Student: The target is the ATP synthase epsilon chain from Actinomycetota.

Target sequence: MAAAPMHIEVVSAESHVLSADVTEVYARSVEGEIGILAGHQPAVIALDIAPVRVVLADGTSQRIAVHRGTLFVDQEGQVILLADIAELESEIDPERARKKRADLEQRLEQGEDELLRASLAKQNVRLQVVDDAPTADA

Starting minibinder: MSEANRRLIEDLEEILKVLPNPGERRKKIAAFVKRYENDPELSEEQRAGVARIKRTQDAMERVAAALGINPPKDILRKAIQSLIDIAKN

The predicted pose of the binder on its target:
Amino acid sequence: MAAAPMHIEVVSAESHVLSADVTEVYARSVEGEIGILAGHQPAVIALDIAPVRVVLADGTSQRIAVHRGTLFVDQEGQVILLADIAELESEIDPERARKKRADLEQRLEQGEDELLRASLAKQNVRLQVVDDAPTADA
Amino acid sequence: MSEANRRLIEDLEEILKVLPNPGERRKKIAAFVKRYENDPELSEEQRAGVARIKRTQDAMERVAAALGINPPKDILRKAIQSLIDIAKN
């Protein structure tokens, strides 16, 4: 028998992102990598600026660039991701993200700045999401 | 600033005052959404802000019902503040 799917809702302060049946959720939490499959214990998982990957019920993957969020998991396979910003890989322009990263790196050479560092981390996660978009084993 | 925008901001600030109280927050957001979701005087950007507040509150309520916890309210605060900022500009 196939494993019962989970359901994920991804909600951000600035956009609605995703509502889908999924079989797997992978995230980089502030405490390390975590994979969530059906039957996972209830959990509240802090994310910083990190990629999230979901495997949809049809077997395809989607990746999401998350900018400060919390992932909630219940006993019944409901997964809720609340994030300040969440961007699907299809919504990310890699050329623009690379240009912004280069500009931010140049500005940071002139002096450390926490706001610039946070903006750079956002570009790095965007690029991780799109660069990890596979040509692999499709 | 228009009178409609001033009223919108005042209503949003009232929600911020009760943000720590889930029951009062739920009631005020429900009334806010009912009042503004079809208001023809709102810009498209403002209307999207109303929808974001609704979706965020609904997600927080699902977390509370499913897990028995109060989810962090920073995301809702940010969605509310974003609409205030839009209405001031």

All structures here are predictions, and every effect on binding is computed from them rather than measured.

The first step makes R55->E and A79->G in the binder. R55 rests against the target's H16, and A79 grazes its A13. What happens?

Tutor: The pair is predicted to destabilize the complex, and the binder has no reliable placement. Reversing the charge near the target's acidic E9 and E14 could be unfavorable, but the two effects can't be separated here.

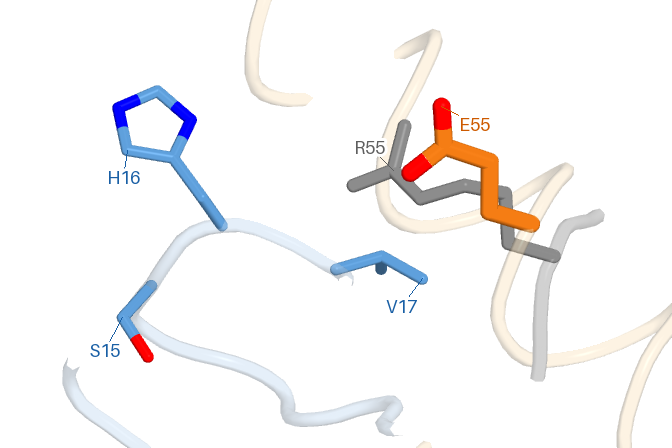
R55->E beside target residues S15, H16 and V17, with the old side chain gray, the new one orange and the target's residues blue. Here and below, any dashes link polar atoms that lie close in one sampled model; the text goes by what most predictions agree on, which may be fewer bonds.

Student: What about R52->E with R62->M? R52 hydrogen-bonds to the backbone of the target's A13 and touches E14, while R62 forms a salt bridge with its E9.

Tutor: Predicted affinity falls, and the binding position becomes uncertain. Both substitutions remove a positive charge beside a target glutamate, which may explain the loss.

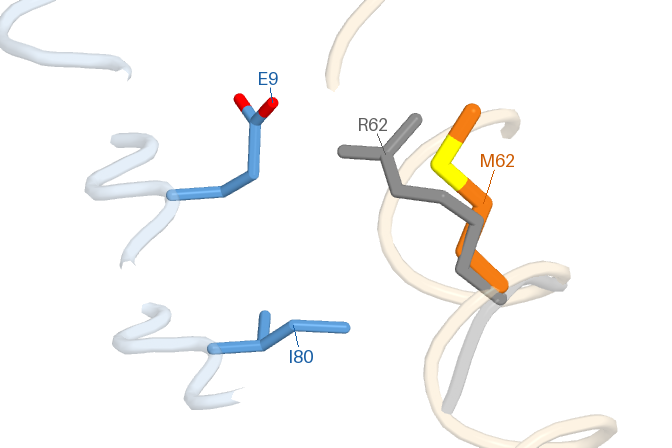
R62->M near target E9 and I80, overlaid on the earlier pose.

Student: Suppose R52->E comes with P71->N instead. That loop proline lies against the target's F72.

Tutor: The modelled interaction gets weaker, again without a dependable pose. Glutamate can't donate arginine's hydrogen bond, and asparagine is more polar and flexible than proline, so either could be responsible.

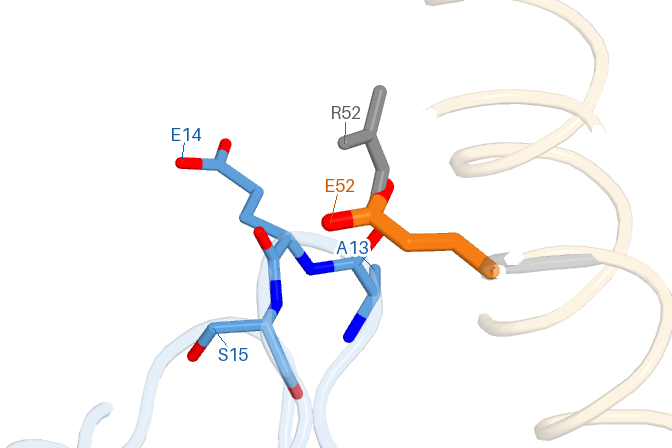
R52->E near target A13, E14 and S15, overlaid on the earlier pose.

Student: I69, in the same binder loop, also contacts the target's F72. How does I69->K fare alone?

Tutor: The modelled interface deteriorates, leaving no trustworthy arrangement to inspect. The aromatic ring probably prefers a hydrophobic neighbor to a charged one that is costly to bury.

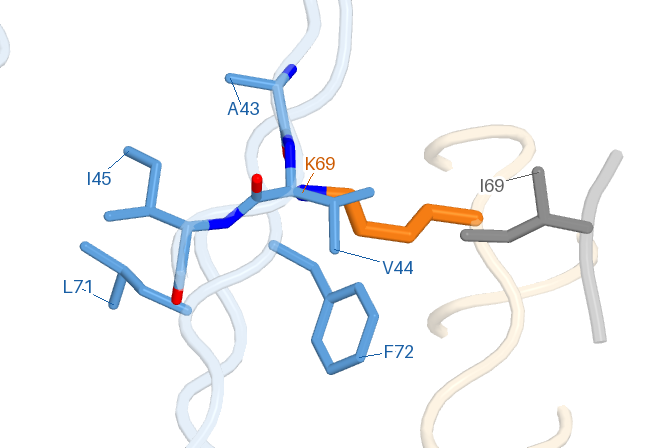
I69->K near target V44, L71 and F72, overlaid on the earlier pose.

Student: Next come V63->W and A79->W. V63, in the binder's third helix, meets the target's F72 and I80, and A79, in the fourth, just reaches its A13.

Tutor: Predicted affinity drops, and the binder finds no convincing position. Tryptophan is far larger than either original residue, so crowding at one or both sites is plausible.

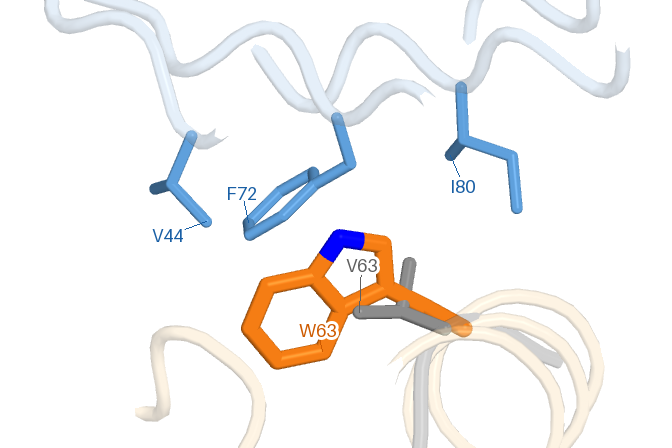
V63->W near target V44, F72 and I80, overlaid on the earlier pose.

Student: And R55->N by itself, replacing the arginine that leans on the target's H16?

Tutor: That is predicted to destabilize the complex, and the docking is unresolved. Asparagine is shorter and uncharged, which suggests that arginine's reach, its charge or both matter here.

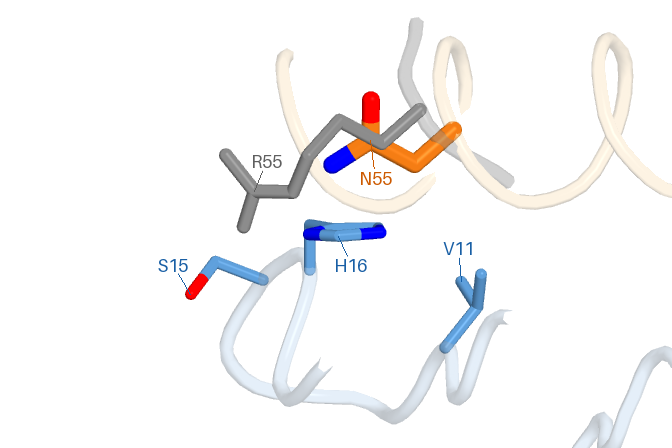
R55->N beside target V11, S15 and H16.

Student: Then there's E61->D with I75->V. E61 has no lasting contact with the target, whereas I75, in the fourth helix, sits against the target's A13, L82 and A83.

Tutor: Predicted affinity rises sharply, making this the best design so far. V75 keeps those neighbors and adds the target's S12, while D61 still has no stable contact. The smaller valine may let the helix settle closer, though a contribution from D61 can't be excluded.

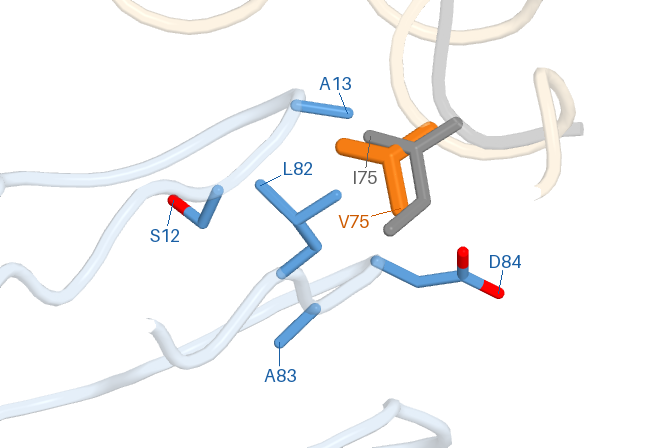
I75->V among target S12, A13, L82, A83 and D84.

Student: With both carried forward, the binder's R55 lies against the target's V17. What does R55->V do?

Tutor: The modelled interaction gets much weaker. V55 touches the target's V11 instead. The binder's R52 picks up target S15 and its R62 picks up Q78, but its T56 loses target V11 and its L67 loses D74. A short hydrophobic side chain apparently can't stand in for arginine.

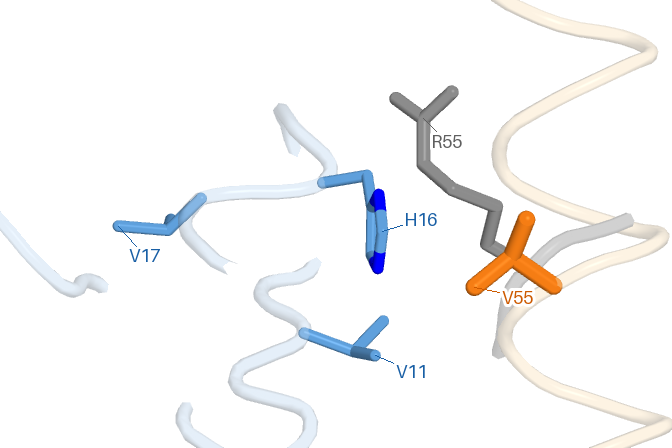
R55->V beside target V11, H16 and V17.

Student: What if that same arginine beside the target's V17 undergoes R55->E, with nothing else changed?

Tutor: The modelled interface deteriorates badly, and no credible pose emerges. This time the charge reversal is isolated. Repulsion from the target's E9 is a reasonable guess, although the neutral replacements show that simply losing arginine is already costly.

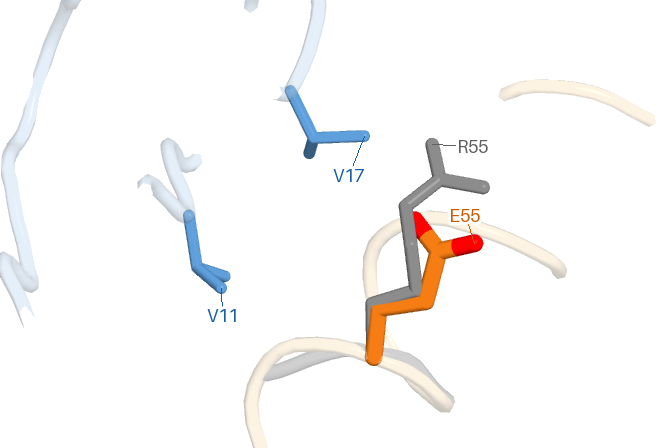
R55->E near target V11 and V17, overlaid on the earlier pose.

Student: The next step combines A79->G and S82->F in the binder's fourth helix. A79 now contacts the target's A13, and S82 only brushes its A13 and E14.

Tutor: Together they are predicted to stabilize the complex, and both are kept. F82 lies against the target's E14, G79 scarcely reaches its A13, and the binder's R55 gains a salt bridge with target E9. The ring may cover the glutamate's hydrocarbon stem while glycine leaves room, but neither can be credited alone.

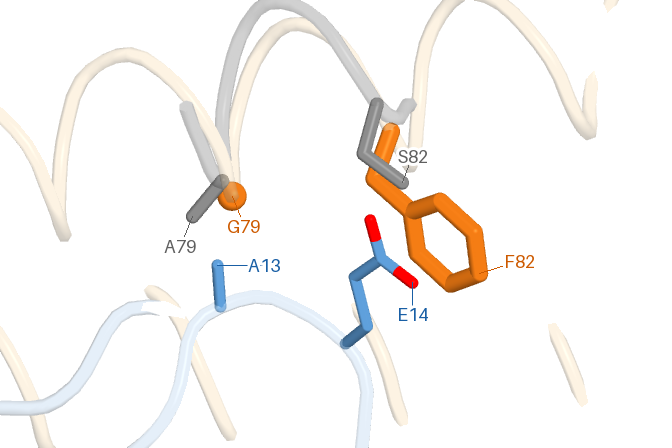
S82->F and A79->G beside target A13 and E14.

Student: How about R55->F with P72->N? R55 has that salt bridge and touches the target's V17, and the binder's loop residue P72 rests on the target's F72.

Tutor: Predicted affinity falls relative to the best design so far. F55 meets the target's E9, V11 and I80 but can't form a salt bridge, and N72 has no consistent contact. The binder's R52 gains target V11, and its A59 gains I80 and L82. However, its V63 loses target I80, and its A66 and L67 lose D74. The new packing seems not to repay what is lost.

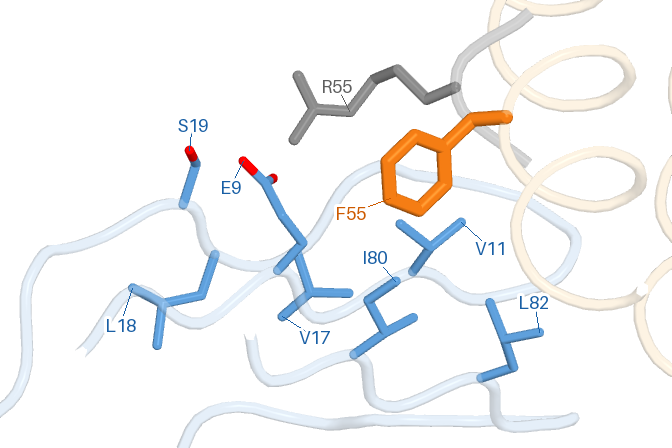
R55->F near target E9, V11, V17 and I80.

Student: What comes of V75->D with F82->Q? V75 nestles among the target's S12, A13, L82 and A83, and the binder's F82 covers target E14.

Tutor: The modelled interaction weakens greatly, and the binder adopts a different pose. D75 hydrogen-bonds to the backbone of the target's V44, while Q82 makes no persistent contact. A carboxylate probably suits valine's largely nonpolar site poorly, though losing the ring may contribute too.

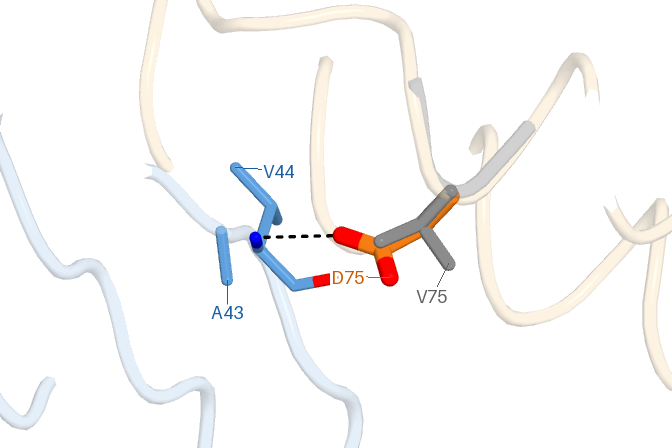
V75->D near target A43 and V44, with the old binder overlaid on the new pose.

Student: A66, in the binder's third helix, touches the target's D74. What is the effect of A66->G?

Tutor: The modelled interface improves, so the glycine joins the best design so far. G66 only skims the target's D74, and the binder's L67 gains a contact with target P42. Glycine usually costs a helix some stability, but removing the methyl group may allow a closer fit here.

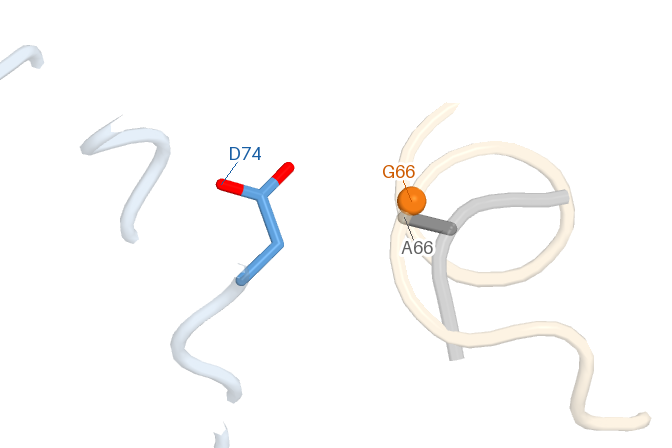
A66->G beside target D74.

Student: Now take R52->S with L67->F. R52 hydrogen-bonds to the target's A13 backbone and touches its E14 and S15. L67 contacts the target's P42, F72 and D74.

Tutor: Predicted affinity falls steeply. S52 hydrogen-bonds to the backbone of the target's S12, A13 and S15, but no longer lies along E14. F67 keeps target F72 and D74 and trades P42 for V73, while the binder's I69 loses target F72. The larger ring may disturb the packing, or arginine's charge may be missed. Either way, extra hydrogen bonds don't guarantee a better prediction.

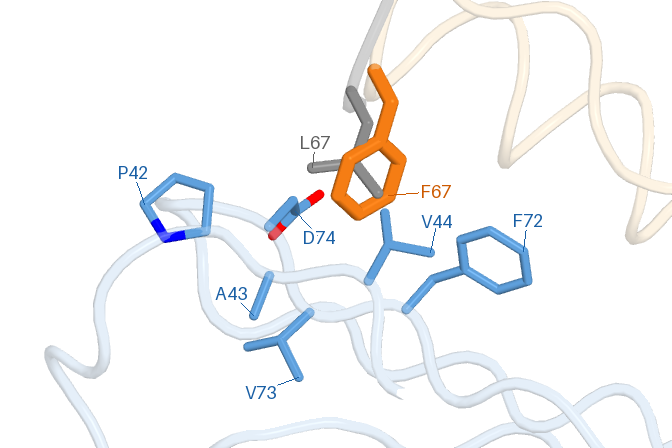
L67->F near target P42, F72, V73 and D74.

Student: And R55->K with V75->D? R55 pairs with the target's E9, and V75 occupies the site between its S12, A13, L82 and A83.

Tutor: These are predicted to destabilize the complex severely, with no well-defined binding mode. Lysine preserves the charge, so burying aspartate is the more obvious suspect, but lysine isn't cleared, because it never appears alone.

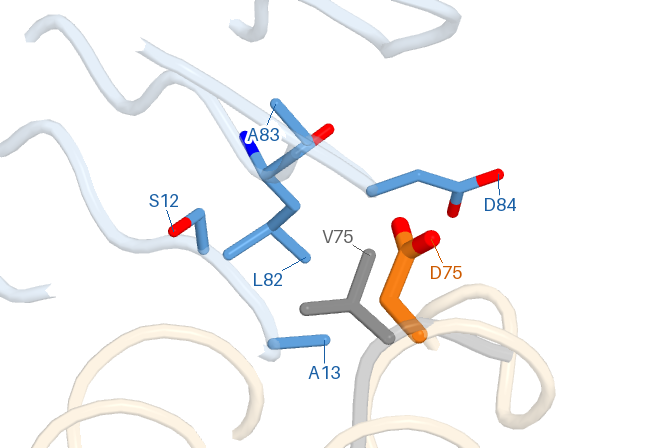
V75->D near target S12, A13, L82 and A83, overlaid on the earlier pose.

Student: What about R52->H with G79->L? R52 still holds the target's A13 backbone alongside E14 and S15, and G79 hardly reaches that alanine.

Tutor: The modelled interaction gets far weaker, and the binder's placement is unreliable. Histidine lacks arginine's length and is mostly uncharged, while leucine may crowd the target's A13, as tryptophan may have done. Their shares of the loss are unknown.

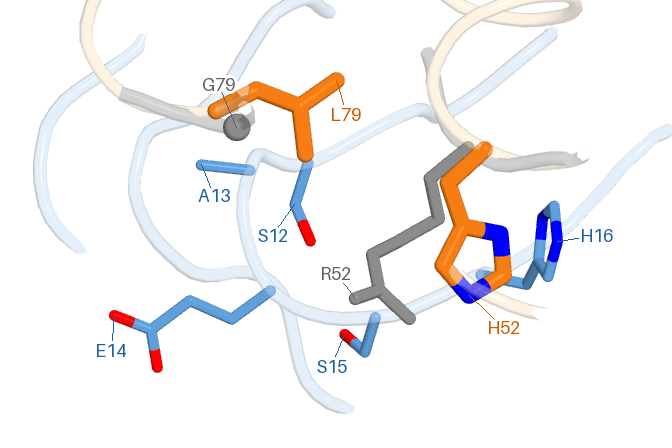
R52->H and G79->L near target S12, A13, E14 and S15, overlaid on the earlier pose.

Student: Which design comes out best overall?

Tutor: The one carrying E61->D, A66->G, I75->V, A79->G and S82->F. Its predicted affinity is far above the starting design's, and its interface is modelled with confidence.

Final sequence: MSEANRRLIEDLEEILKVLPNPGERRKKIAAFVKRYENDPELSEEQRAGVARIKRTQDAMDRVAAGLGINPPKDVLRKGIQFLIDIAKN

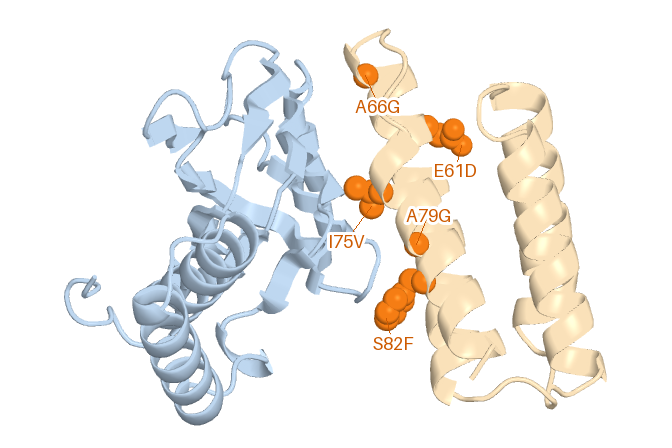
The whole final complex, with the target pale blue, the binder pale orange and side chains that differ from the start as orange spheres.

Student: So what does this target want from a binder?

Tutor: The predictions favor hydrophobic contacts flanked by positive charges. The binder's V63, L67, I69 and P72 gather around the target's F72, with V63 also reaching I80 and L67 reaching P42. A compact valine at binder position 75 fits against the target's S12, A13, L82 and A83.

Around these, the binder's R55 forms a salt bridge with target E9, and its R52 binds the A13 backbone beside E14. Its K78 pairs with target D84 despite the like-charged R68 nearby, though no step tests that lysine. Glycine is favored at binder position 66, as is the combination of glycine at 79 and phenylalanine at 82.

The predictions argue most directly against replacing the binder's R55 or putting lysine at 69. With less certainty, since these substitutions came in pairs, they also disfavor replacing R52, placing aspartate at 75, swapping the loop prolines for asparagine, and adding bulk at 63, 67 or 79.